Student: What is the target, and where does the binder meet it?

Tutor: The target is kynurenine formamidase (BNA7) from Scheffersomyces stipitis. The site consists mostly of loops, with a helical stretch alongside. Every structure and binding effect here is a computer prediction, not a measurement.

Student: The target sequence is: MSEKIVFYGKEQLQRIRIFNYSESNDKTLIVLHGGGWRDPRNSYNDFEDMANYILEEKKATNINIIGIDYRLSPFIKHPVHLIDVLTAFRYILENYKTGQLSIVGHSVGATLLLEILNYVEIIQTGLEQLETSEPSIEELQTLFDFISKNLTFKTMYFLDGIYDVRALLEEYPSYDFFVKSAFVSTVAIEEASQLSWKQHNEAFKIAVDKYEILHSLEDELLSLNQPKLFAKYLQDRKIECSFRTGNWGEHEQVYRSQAVSEHVLQNM

The starting nanobody, numbered sequentially rather than by an antibody scheme, is: EVQLVESGGGLVQPGGSLRLSCAASGFTFDEYRMTWVRQAPGKGLEWVAVINQDGEERDYVDSVKGRFTISRDNAKKSLYLQMNSLRAEDTAVYYCARWGSWKESTDFDYRGQGTLVTVSS

Predicted starting complex, target first:
Amino acid sequence: MSEKIVFYGKEQLQRIRIFNYSESNDKTLIVLHGGGWRDPRNSYNDFEDMANYILEEKKATNINIIGIDYRLSPFIKHPVHLIDVLTAFRYILENYKTGQLSIVGHSVGATLLLEILNYVEIIQTGLEQLETSEPSIEELQTLFDFISKNLTFKTMYFLDGIYDVRALLEEYPSYDFFVKSAFVSTVAIEEASQLSWKQHNEAFKIAVDKYEILHSLEDELLSLNQPKLFAKYLQDRKIECSFRTGNWGEHEQVYRSQAVSEHVLQNM
Amino acid sequence: EVQLVESGGGLVQPGGSLRLSCAASGFTFDEYRMTWVRQAPGKGLEWVAVINQDGEERDYVDSVKGRFTISRDNAKKSLYLQMNSLRAEDTAVYYCARWGSWKESTDFDYRGQGTLVTVSS
């Protein structure tokens, strides 16, 4: 596996790790870390065990693995994490031949995957809440035009995710300290949550062939309420999804589970 | 052992200034975000400011924006809070703190003993 780091922006966390790459590979797995929008100890290296399992233990061929880092709160606020992730995708698609693209998002990484499905309205509304001149309207439209034309996914894997932030805070009121770190206000939190679940009758902005929801029964931070809400949301939209559980360790252990890595490998 | 020792507190009139200092030891200082929190009489802890590892990114609670400046010197393993245009509402014990994991119930995992700032006419 490679330690290659490439920057898609000027900031230190606007970077990707190339775990491996060959342009002859016809599949690419993107890995997207969590950490409550804020924890600098979470990074693309969270997935080092998953990458090692796929590439070194199973010796899978024909698969690239690329990890995305993004800027963290409180120094930036929603929707800047999502803007960074989309900017990383533009960089990857402009500079690498990826073949079929699949993605794993853990925790807040899964939140970001859900947000990608309706990214235009989420980003526009979130930026109205911020007092910032960056990105410019022109830069944002250029990014949106690129993403709408070029980004599709074979499989999205949602691993021990947060999907409904309002429901999260109702279940776990003490989590407000990290949620408030990531958003400028309570209004911003409510709007982001509502927009992620809005427009049940319209197609998502990003084409995805397959949705995989994974949740560890041993997760000490998140109950099954979150993935059940998301599974029901998809079912209400008549979108087929897979919902799997298992004894895959605690919240920060689940992405190190060989069983989880095997599920990802098998469904790419 | 993580140690954080604050100094620079005192009595000051409204509109005045103070500079708080914090000496850090027992950990690799430049690998951590650092924060100031305060506790006014009879109130809970309030986050005031945070600074990233290299000192280039900062954030503040709204009530102190434009008046307070957080800074750090990684060579001296020191954290600072420059407080200008002080108001009676800024009266509190100020704590230097190390930014914690998201699994903490607060914004920090360790704090010092604090330094008292009293703003009184």

The first trial gives the binder tryptophan in place of Ile51 and threonine in place of Arg58 in CDR2, with glutamine in place of Ser105 in CDR3. How does it fare?

Tutor: It ranks worse than the start. Neither design is placed reliably on the target, so there are no contacts to explain the difference. The start remains the baseline, the best design so far.

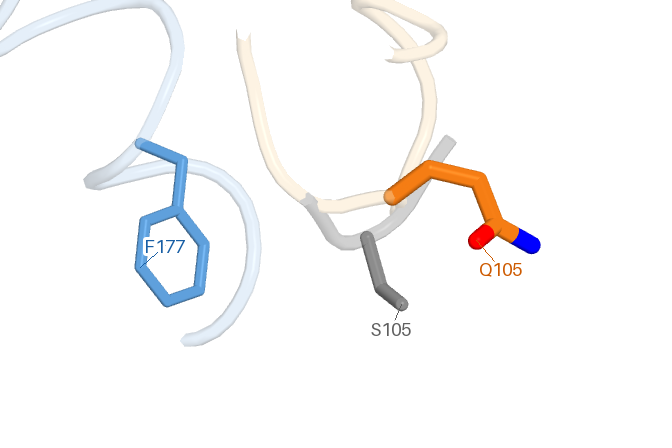
Glutamine in place of Ser105 is shown with target Phe177, with the old side chain gray, the new one orange and the target blue. Throughout, dashed lines are the polar contacts of just the one model drawn; some don't hold up in repeat predictions, and the text doesn't count them.

Student: What about alanine in place of Ile51 and lysine in place of Glu57 in CDR2, plus tyrosine in place of Thr106 in CDR3?

Tutor: That comes out behind in the prediction. The binder's position is still uncertain, and no single substitution can be blamed.

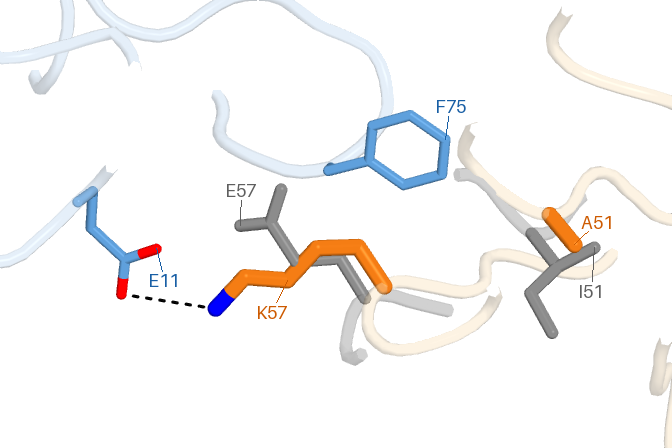
Lysine in place of Glu57 and alanine in place of Ile51 appear with target Glu11 and Phe75.

Student: And tryptophan in place of CDR2's Asn52, leucine in place of Arg58 and methionine in place of Ser105?

Tutor: It also ranks worse. Making these positions more hydrophobic yields no dependable placement, and the baseline stays.

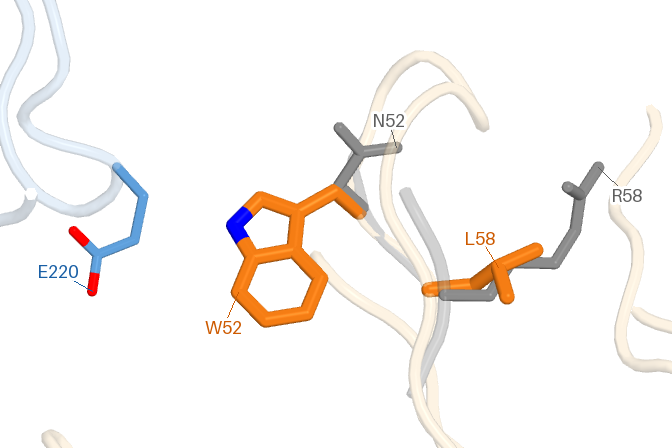
Tryptophan in place of Asn52 and leucine in place of Arg58 appear with target Glu220, the old binder overlaid on the new pose.

Student: Suppose we take lysine in place of Glu57, threonine in place of Arg58 and lysine in place of Ser105.

Tutor: The modelled interface improves, and all three enter the baseline. The binder now has a credible position. Its Lys57 forms a salt bridge with target Glu11 and rests against target Phe75, which Thr58 only grazes, while its Lys105 lies against target Tyr175.

Lysine plausibly suits position 57 because its charged tip can meet an acid while its hydrocarbon stem meets a ring. Yet Lys57 and Thr58 each appear in an earlier losing combination, so the credit belongs to the set.

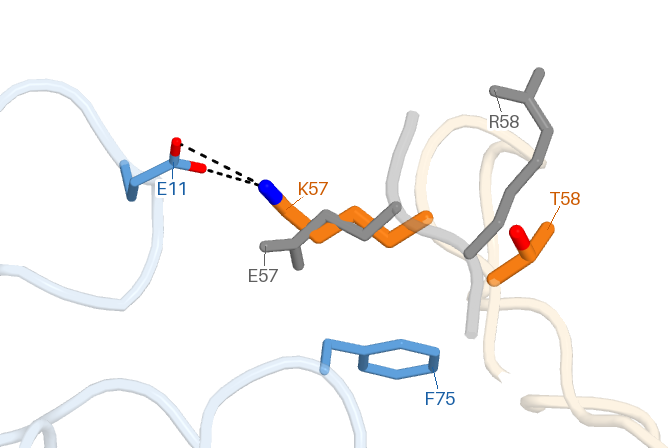
Lysine in place of Glu57 and threonine in place of Arg58 are shown with target Glu11 and Phe75.

Student: What does phenylalanine in place of Lys105 do on its own?

Tutor: Predicted affinity decreases, so Lys105 stays. Lysine leans on target Tyr175, whereas with phenylalanine the whole binder's placement becomes uncertain. A flexible, charged chain may fit here more readily than a rigid ring.

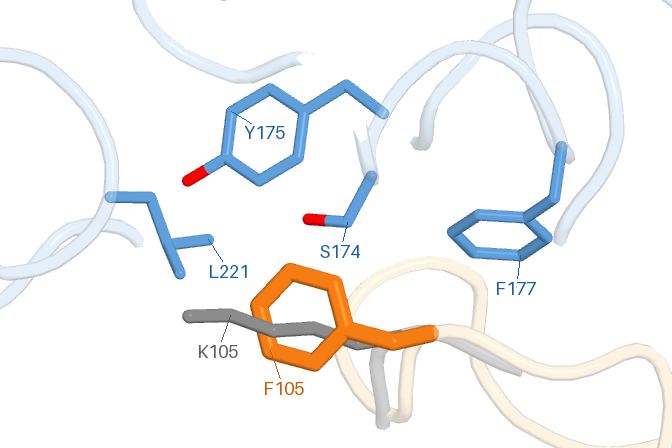
Phenylalanine in place of Lys105 appears with target Ser174, Tyr175, Phe177 and Leu221.

Student: How about tryptophan in place of Arg98, at the base of CDR3?

Tutor: It ranks far worse. The binder's Arg98 sits near target Arg41, another positive charge, so replacing it might look helpful, but the variant has no trustworthy pose. Perhaps arginine supports the loop's shape, or tryptophan is too bulky. Arg98 is kept.

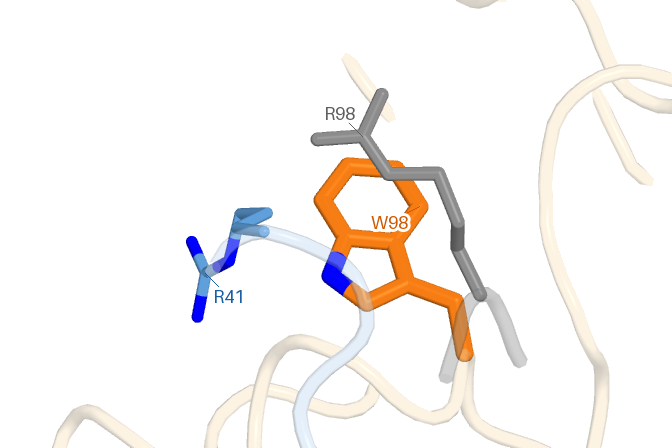
Tryptophan in place of Arg98 is shown with target Arg41.

Student: And phenylalanine in place of Arg33, in CDR1?

Tutor: That comes out far ahead in the prediction and joins the baseline. Arg33 hydrogen-bonds to the target backbone at Arg38 and Ser73 and lies against target Pro40 and Phe75. Phenylalanine gives up those bonds, keeps the packing and adds target Leu72. This largely nonpolar patch probably prefers a ring to a charge.

Elsewhere, the binder's Tyr32, Gln53 and Ser101 gain packing against target Arg41, Pro40 and Asp39, respectively. Some contacts go, including a salt bridge from binder Asp59 to target Lys77.

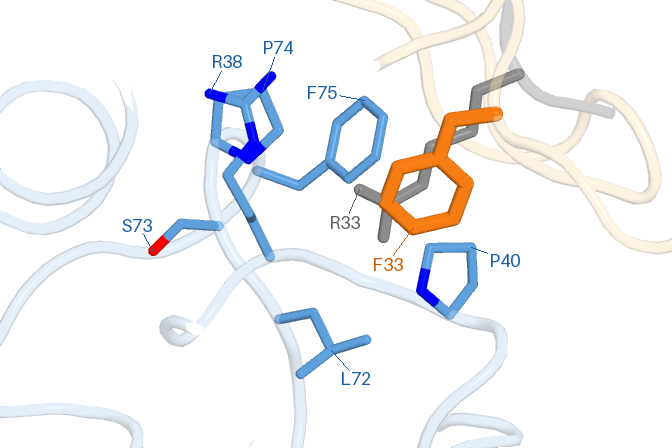
Phenylalanine in place of Arg33 appears with target Arg38, Pro40, Leu72, Ser73, Pro74 and Phe75.

Student: What happens with phenylalanine in place of Asp59, in CDR2?

Tutor: The modelled interface deteriorates. Aspartate touches target Phe75, and the ring reaches target Pro74 and Lys77 as well. However, binder Ser101 loses its hydrogen bond to target Arg41, among other rearrangements. The wider contact may not repay those changes, and Asp59 stays.

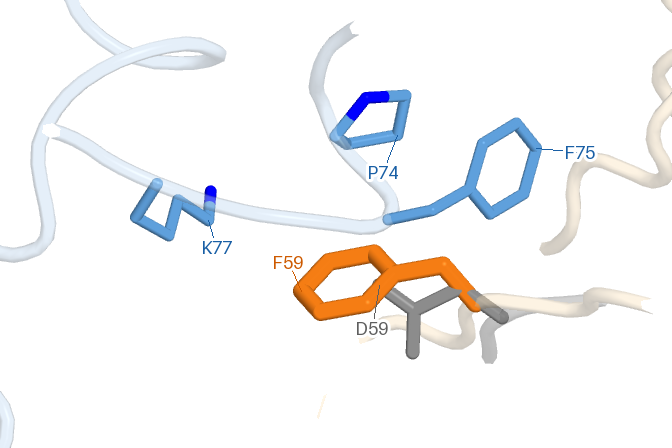
Phenylalanine in place of Asp59 is shown with target Pro74, Phe75 and Lys77.

Student: And phenylalanine in place of Asp107, in CDR3?

Tutor: It ranks worse than the baseline. Either residue hydrogen-bonds through its backbone to target Arg38 and sits against target Phe177. Binder Trp102 gains contact with target Gly35 and Gly36, while binder Ser101 loses its hydrogen bond to target Asp39, which may be part of the cost.

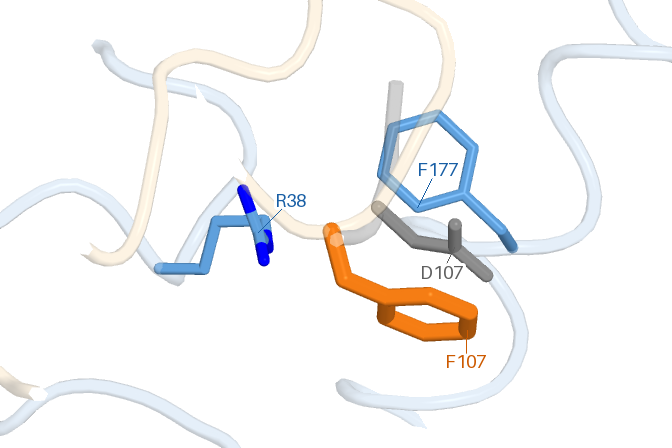
Phenylalanine in place of Asp107 appears with target Arg38 and Phe177.

Student: What about tyrosine in place of Asp107?

Tutor: This too falls behind in the prediction. The contacts with target Arg38 and Phe177 persist, with no new hydrogen bond for the hydroxyl. Again, the bond from binder Ser101 to target Asp39 is lost.

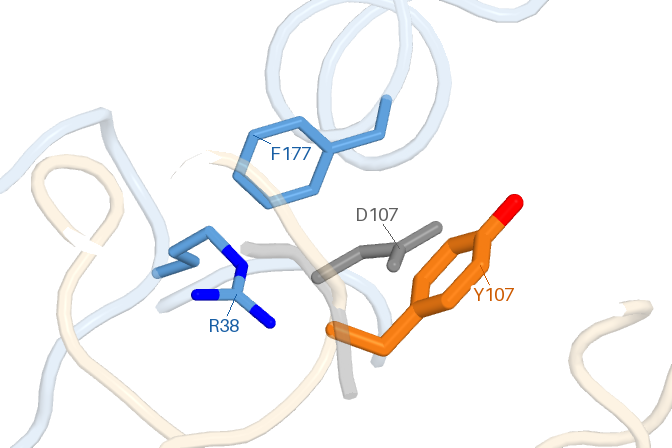
Tyrosine in place of Asp107 appears with target Arg38 and Phe177.

Student: And tryptophan in place of Asp107?

Tutor: Predicted affinity increases, and Trp107 enters the baseline. It has the same target partners, Arg38 and Phe177, and binder Trp102 gains the same glycine contacts as with the smaller rings, so neither observation explains the result. One difference is that binder Ser101 keeps its hydrogen bond to target Asp39, despite losing packing there. That may matter, as may tryptophan's broader surface.

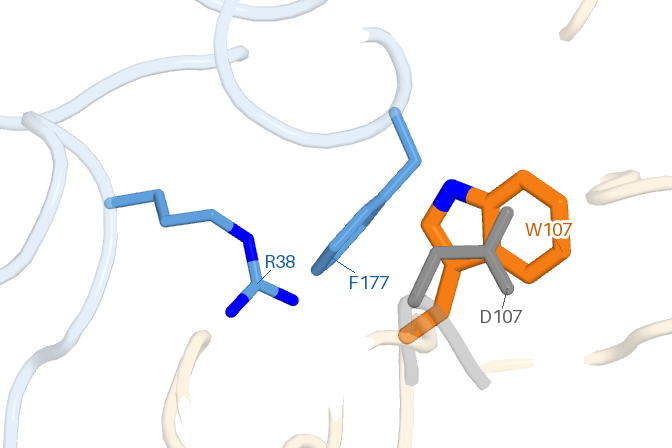
Tryptophan in place of Asp107 appears with target Arg38 and Phe177.

Student: How does a trial fare with valine in place of Gln53 and tyrosine in place of Thr58 in CDR2, plus leucine in place of Trp99 in CDR3?

Tutor: It ranks far worse and is dropped, with the binder no longer reliably positioned. In the baseline, Gln53 and Thr58 merely brush target Pro40 and Phe75, respectively. Trp99 hydrogen-bonds to the backbone of target Arg38 and nestles against that residue, Pro40 and Pro74. Leucine lacks both its ring and its side-chain donor, making that substitution the likeliest cause, though the trial does not isolate it.

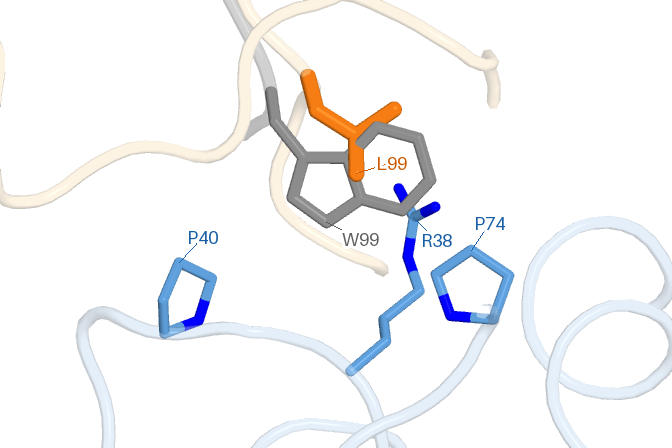
Leucine in place of Trp99 is shown with target Arg38, Pro40 and Pro74.

Student: What about glutamate in place of Asp59, threonine in place of CDR3's Ser101 and leucine in place of Lys105?

Tutor: Predicted affinity decreases, so the baseline holds. Glu59 keeps contact with target Pro74 and Phe75, as Leu105 does with target Tyr175. Thr101 touches target Asp39 without serine's hydrogen bond, and binder Tyr32 loses its bond to target Arg41. These losses may outweigh gains such as a salt bridge from binder Lys103 to target Glu220, but the substitutions cannot be judged separately.

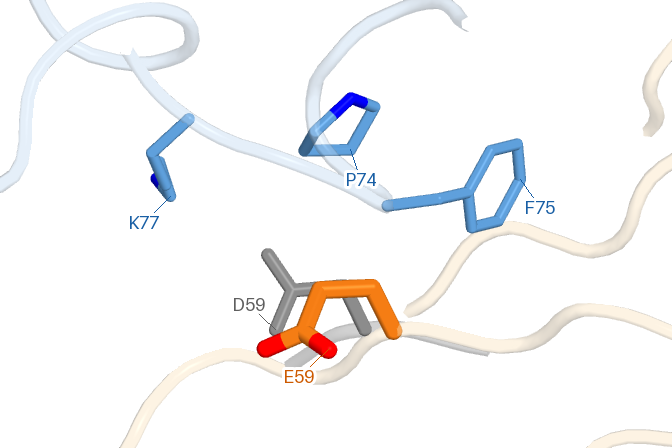
Glutamate in place of Asp59 appears with target Pro74, Phe75 and Lys77.

Student: And aspartate in place of Trp102, in CDR3?

Tutor: The modelled interface deteriorates sharply. Trp102 fits among target Gly35, Gly36, Tyr175, Phe178, Leu221 and His251, and its backbone hydrogen-bonds to target Asp39. Aspartate instead forms a salt bridge with target Arg41, and the binder shifts. A small charged group apparently cannot replace a large ring in that pocket.

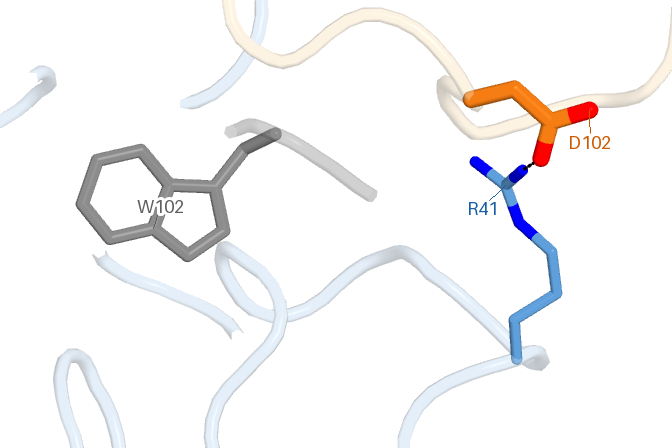
Aspartate in place of Trp102 appears with target Arg41, the old binder overlaid on the new pose.

Student: Which design ranks best overall?

Tutor: The one carrying Phe33, Lys57, Thr58, Lys105 and Trp107. It ranks far better than the start, and its interface is predicted with confidence.

Its sequence is: EVQLVESGGGLVQPGGSLRLSCAASGFTFDEYFMTWVRQAPGKGLEWVAVINQDGEKTDYVDSVKGRFTISRDNAKKSLYLQMNSLRAEDTAVYYCARWGSWKEKTWFDYRGQGTLVTVSS

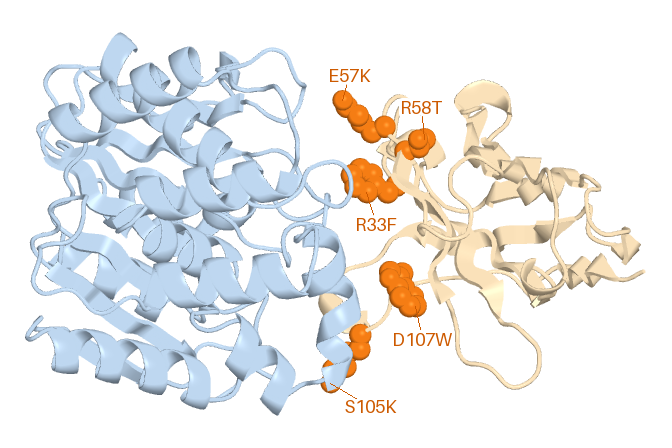
The whole final complex shows the target in pale blue and the binder in pale orange, with side chains that differ from the start as orange spheres.

Student: So what does this target want from a binder?

Tutor: The predictions favor aromatic side chains at particular binder positions: Trp102 in the pocket, Trp99 against target Arg38, Pro40 and Pro74, and Phe33 over target Pro40 and Phe75. Beside target Phe177, they favor tryptophan at 107, but neither phenylalanine nor tyrosine.

Around these, the favored design has long, positive chains, Lys57 by target Glu11 and Lys105 on target Tyr175, although their benefit appears only jointly with Thr58. It also keeps hydrogen bonds from the hydroxyl-bearing Tyr32 and Ser101 to target Arg41 and Asp39, respectively.

The predictions disfavor phenylalanine at 59 or 105, tryptophan at 98 and aspartate at 102. An extra ring or salt bridge is not enough in itself, so each should be weighed against the contacts lost across the interface.